Designing a minibinder against Aeropyrum peroxiredoxin

A phenylalanine sits in a loop between strands of our target, a peroxiredoxin from Aeropyrum. It has a second phenylalanine beside it, an isoleucine close by and several arginines in the neighborhood. Facing this site is a helical minibinder of 93 residues.

The target sequence: MLKPGDKLPPISGQSLNGSYIRLNAEHLPPGGAVIVIASSESKLKPFEKLLDEFNKLKSTVLAILPRKPPARKRQAKHGRLTVVYDPGLDYLARIGLARRAFFSILRVNDAVIIVDNSLKIKAIIRGSRFEALALAALEALRKNLEES

The starting binder: QSQDDVLDSLRSPAKAERFYSRKFEEALNRASSDPDAKQIRALARAPDEALAEFLEEFMGDLANAGVAPAVISFSRRFLTRQFAELRARLRAQ

A model of the two together, with the target as the first chain:
Amino acid sequence: MLKPGDKLPPISGQSLNGSYIRLNAEHLPPGGAVIVIASSESKLKPFEKLLDEFNKLKSTVLAILPRKPPARKRQAKHGRLTVVYDPGLDYLARIGLARRAFFSILRVNDAVIIVDNSLKIKAIIRGSRFEALALAALEALRKNLEES
Amino acid sequence: QSQDDVLDSLRSPAKAERFYSRKFEEALNRASSDPDAKQIRALARAPDEALAEFLEEFMGDLANAGVAPAVISFSRRFLTRQFAELRARLRAQ
Repeated sequence: MLKPGDKLPPISGQSLNGSYIRLNAEHLPPGGAVIVIASSESKLKPFEKLLDEFNKLKSTVLAILPRKPPARKRQAKHGRLTVVYDPGLDYLARIGLARRAFFSILRVNDAVIIVDNSLKIKAIIRGSRFEALALAALEALRKNLEES
Repeated sequence: QSQDDVLDSLRSPAKAERFYSRKFEEALNRASSDPDAKQIRALARAPDEALAEFLEEFMGDLANAGVAPAVISFSRRFLTRQFAELRARLRAQ
């Protein structure tokens, strides 16, 4: 399992339109990134609300979700967050944030990962209340940037 | 057994029925080493509320894995019935 101090492998998956996405450290702003791992798109709303606060810290917020929404609902989900889809859960399983559950069907482990601009993990925050996770992520990012 | 193998079995309600039926029949065999059968027996002993919550989480997992809505609807109804029947059989023993 990844831990603080480890390097996160380049983020890979699909865009909403199905294009391949691969994000290396060179794609990160100076403040690094807040990576939101969520089982559903509705869990991203608190991070969308705080996006300007993360951007002020010269950071980006990137979400990784298991599956793209149905085409019918995609029009209602225009957010300003960068979202990467991992429909086979290959990436999330590789980093230990998807686990084998009932009948070997994979389940996403909700989390937030704070990385610096070299993809070095600074913090991993787990929880089920994404409003609290978003505030905790912002505080953790501020502390890491002040201490560097 | 991989997730892909299971997903192949969940491509239609008919296939899902056969897959689930085989697993529940195996769960009646206490000597079975099948990990799914062991988990089914453990869940059958769980409190009603915990089992219902677990099954709804599983439906979410199926949706995230790309299982068709018709199969998810079938799975919810079928598994609810199968667990009720399994619990009744276990209490009768």

Every structure and outcome here is a prediction, with no laboratory measurement behind it.

That loop residue is the target's F103, and its hydrophobic companions are F102 and I105. The binder meets them with side chains from four helices. Each trial alters the best design so far, called the reference, and is judged against it.

What happens with E to L at position 57, in the binder's fourth helix? The design ranks better and becomes the reference. The glutamate forms a salt bridge with the target's R107, whereas leucine hardly reaches that arginine. The contacts do not explain the gain, but this salt bridge is evidently dispensable.

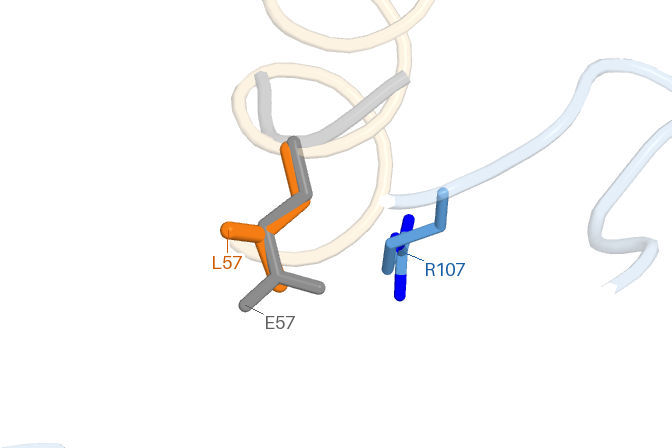
E to L at position 57, with the old side chain in gray, the new one in orange and the target's R107 in blue. In every panel, a dashed line is a polar contact in that particular model; the text goes by what most predictions agree on, which may be fewer bonds.

How about D to Y at position 61, one turn along the helix? This ranks far worse. The aspartate lies against the target's R107 and pairs with its charge, while the tyrosine variant cannot be placed reliably on the target. Lost charge, added bulk or both may be responsible.

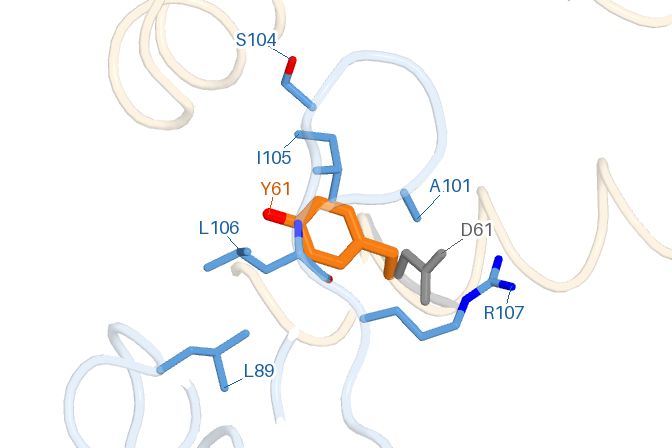
D to Y at position 61, overlaid on the earlier pose, near target residues including A101, I105 and R107.

Suppose we combine F to Y at position 58 with A to T at position 63, both in helix 4? The pair ranks far worse. In the reference, binder F58 touches the target's F102, F103 and I105, and binder A63 makes a backbone hydrogen bond to target R67. The variant's pose is uncertain. Burying a hydroxyl among hydrophobic groups could be costly, but so could a branched threonine in a helix.

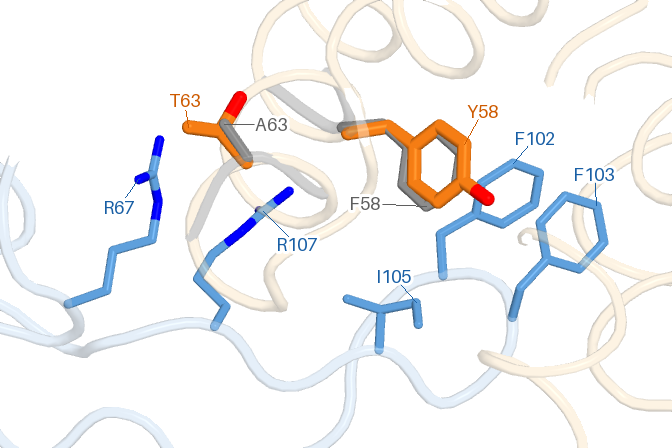
F to Y at position 58 and A to T at position 63, overlaid on the earlier pose, with target R67, F102, F103, I105 and R107.

What does F to L at position 54 do, in the same helix? It ranks far worse. The binder's ring rests on target F102, and with leucine no dependable pose emerges. Since leucine is also hydrophobic, the ring's size or flat face probably matters.

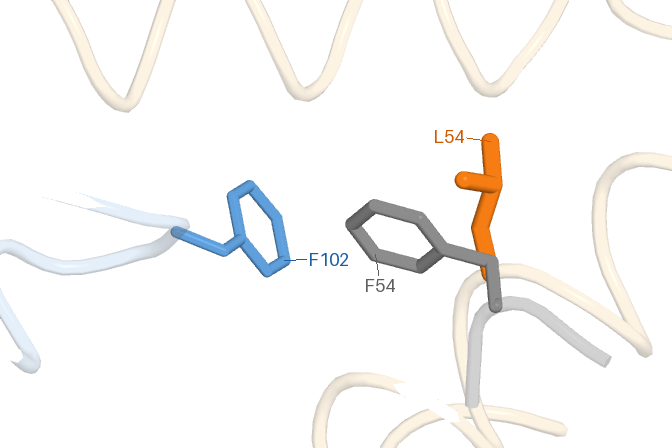
F to L at position 54, beside target F102.

Over in helix 1, how does Q to I at position 3 fare? Far worse than the reference. Glutamine lies against the target's I105 and L106 and hydrogen bonds to the L106 backbone. An isoleucine side chain cannot make that bond, which may be why the variant has no clear placement.

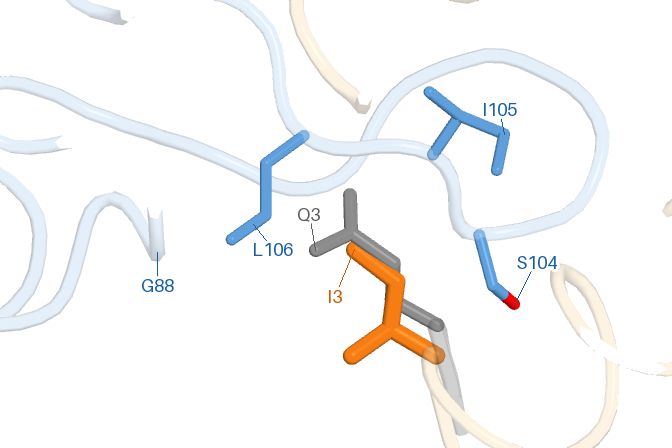
Q to I at position 3, overlaid on the earlier pose, with target G88, S104, I105 and L106.

And N to D at position 64, in helix 4? The ranking is far worse. Aspartate keeps the contact with target P66 but loses asparagine's hydrogen bond to the backbone of target S39. Binder Q1 also loses its backbone hydrogen bond to target R100. Asparagine and aspartate are alike in shape, so the likely trouble is exchanging a hydrogen bond donor for a negative charge.

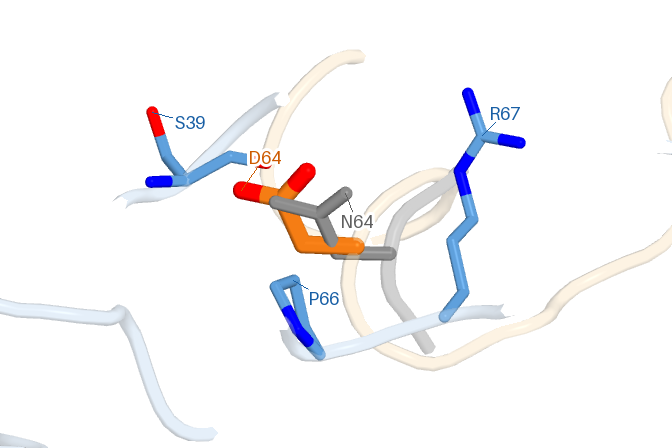
N to D at position 64, with target S39, P66 and R67.

What comes of Q to E at position 3 together with D to R at position 36, in helices 1 and 3? This design ranks far better, and both substitutions join L57 in the reference. Glutamate preserves the glutamine's packing and its bond to the target's L106 backbone, and adds packing and a salt bridge with target R67. At position 36, aspartate's contact with target F103 gives way to a hydrogen bond from arginine to target S104.

Other contacts shift as well. Binder N64 leaves target P66, settles against S39 with a hydrogen bond, and makes a backbone hydrogen bond to R67. Binder Q1 gives up its earlier bonds to target R100 and S104, though its backbone bonds to S104 in the new pose. The salt bridge is an attractive explanation, but we cannot credit either substitution alone.

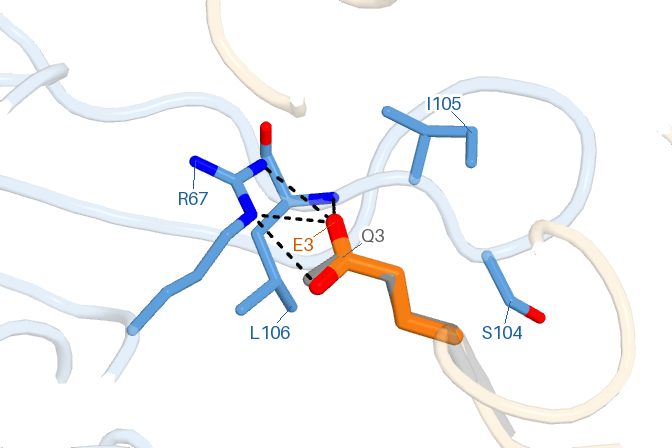
Q to E at position 3, with the old binder overlaid on the new pose, beside target R67, S104, I105 and L106.

Where do L to Y at position 7, in helix 1, and Q to Y at position 39, in helix 3, take us? To a far worse rank. Y7 keeps leucine's contact with target I105, reaches R67 and bonds to the L106 backbone, while Y39 touches target F102 as the glutamine does. Binder D61 and N64 gain contacts too, including a salt bridge from D61 to target R99. However, binder E3 loses its hold on I105 and its bond to L106. Perhaps Y7 displaces an interaction worth more than the additions.

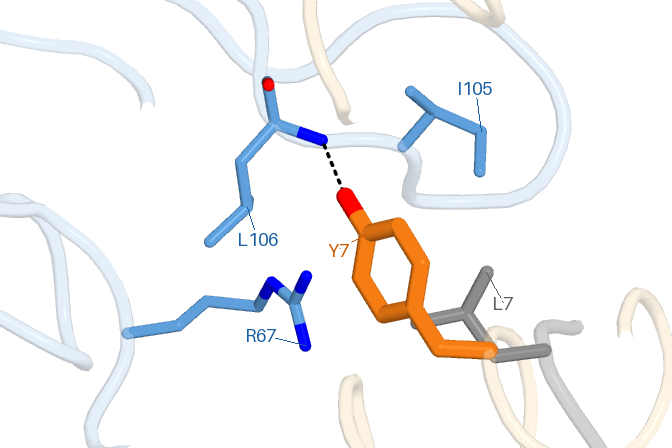
L to Y at position 7, with target R67, I105 and L106.

What would you expect from E to F at position 3 with A to S at position 65, in helices 1 and 4? Together they rank far worse, and the pose is unresolved. Binder A65 only grazes the target's R67 and I105, whereas E3 supplies a salt bridge and a hydrogen bond that a phenylalanine side chain cannot. This echoes the isoleucine result at position 3, although the serine may contribute.

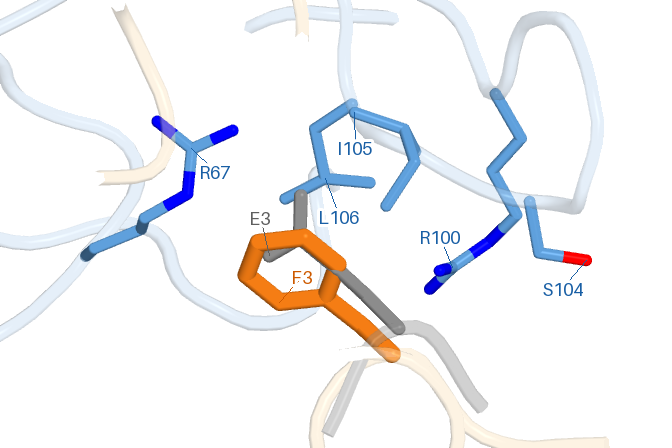
E to F at position 3, overlaid on the earlier pose, with target residues including R67, I105 and L106.

How does the binder take V to M at position 6, in helix 1? It ranks far worse. Valine nestles against the target's F103 and I105, and the methionine variant yields no trustworthy pose. A longer, more flexible chain may not fit that space.

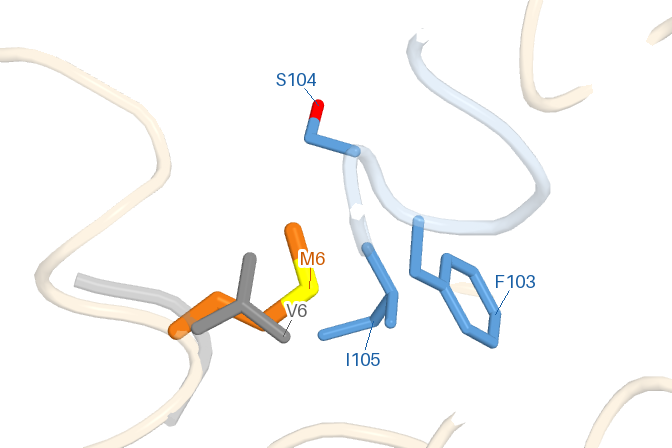
V to M at position 6, overlaid on the earlier pose, with target F103, S104 and I105.

What of R to L at position 36 with N to T at position 64, in helices 3 and 4? The result ranks worse. Leucine trades the hydrogen bond to target S104 for contact with F102 and F103. Threonine only brushes target S39 and R67, without asparagine's hydrogen bonds, and binder D61 stops packing against target R107. The added hydrophobic contact apparently does not cover these losses.

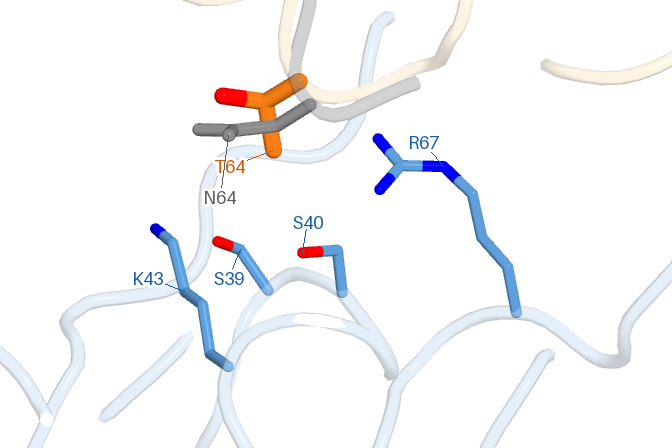
N to T at position 64, with target S39, S40, K43 and R67.

Within helix 4, what follows from D to L at position 61 plus A to T at position 65? A far worse ranking follows, with no reliable pose. Leucine cannot form the aspartate's salt bridge to target R107, and threonine adds bulk where alanine just reaches target R67 and I105. Either could be at fault.

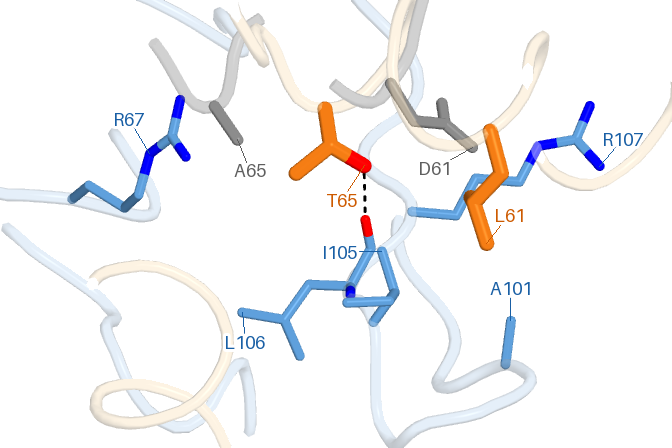
D to L at position 61 and A to T at position 65, with target residues including R67, I105 and R107.

Does L to V at position 62, also in helix 4, move the ranking? Yes, the variant ranks far worse. Leucine leans on target I105, and with valine the binder's placement becomes doubtful. Valine is shorter and less comfortable in a helix, so both reach and local structure may suffer.

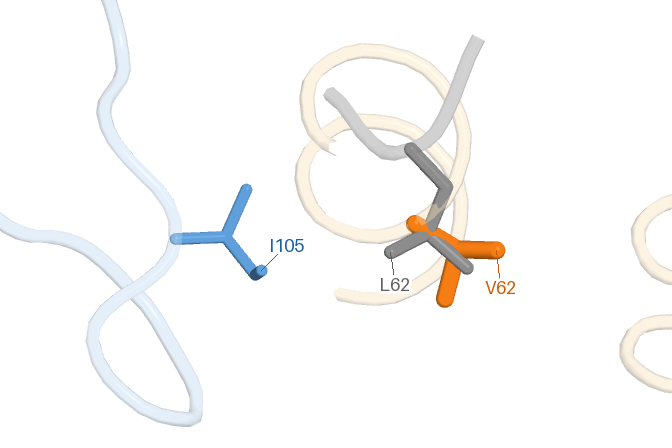
L to V at position 62, overlaid on the earlier pose, beside target I105.

How do K to Y at position 23, in helix 2, and A to V at position 65, in helix 4, compare with the reference? They rank far worse. Tyrosine touches target F103 as lysine does, and valine makes fuller contact than alanine with target R67 and I105. Binder L57 and D61 pick up target R99, and D61 also meets A101. Yet binder V6 loses target I105, binder I40 loses F103, and binder Q1 loses its backbone bond to S104. The gains at the edge seem to come at the expense of the center.

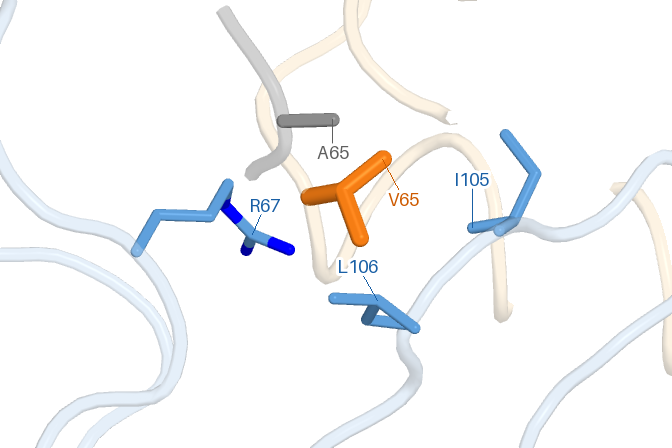
A to V at position 65, with target R67, I105 and L106.

And if we pair Q to T at position 39 with D to V at position 61, in helices 3 and 4? That ranks far worse and leaves the pose uncertain. Threonine shortens a side chain that rests on target F102, and valine removes the charge facing target R107. Every trial that replaces D61 ranks far worse, which suggests that the aspartate matters, though only the tyrosine trial changes it alone.

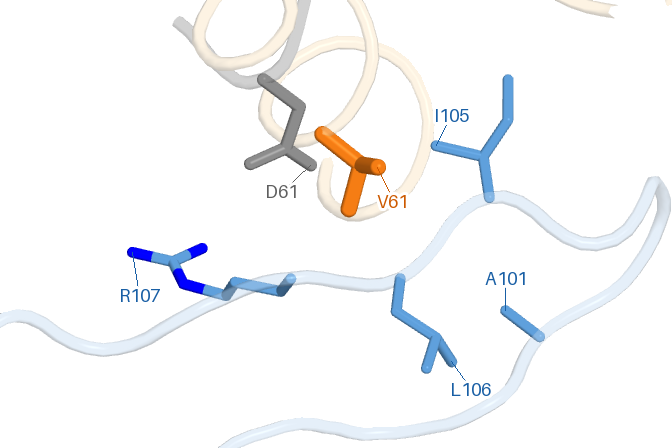
D to V at position 61, with target A101, I105, L106 and R107.

The best design overall carries E to L at position 57, Q to E at position 3 and D to R at position 36. It ranks far better than the start, and its interface is predicted with confidence.

Its sequence: QSEDDVLDSLRSPAKAERFYSRKFEEALNRASSDPRAKQIRALARAPDEALAEFLELFMGDLANAGVAPAVISFSRRFLTRQFAELRARLRAQ

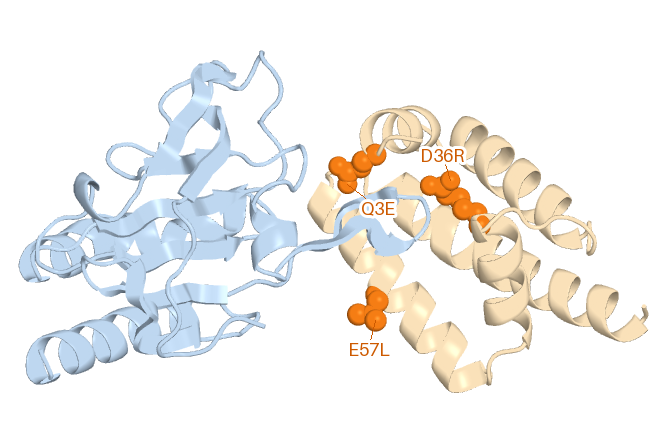
The whole final complex, with the target in pale blue, the binder in pale orange and the side chains that differ from the start as orange spheres.

So what does this target want from a binder? The predictions favor a closely fitted hydrophobic cover for its F102, F103 and I105. On the binder, that means phenylalanine at 54 and probably 58, a compact valine at 6 and leucine at 62, supported by L7, F19, Y20, I40 and L43. Around this core they favor specific polar partners: glutamate at 3 for the target's R67 and L106 backbone, together with arginine at 36 for its S104, aspartate at 61 for its R107, and asparagine at 64 for its S39. At binder position 57, leucine is preferred to glutamate.

The predictions disfavor hydrophobic replacements at binder positions 3 and 61, a negative charge at 64, and resizing the core side chains. They also suggest caution with added bulk at 7 or 65, where the paired substitutions that gain contacts also loosen the modelled hold on the center of the site.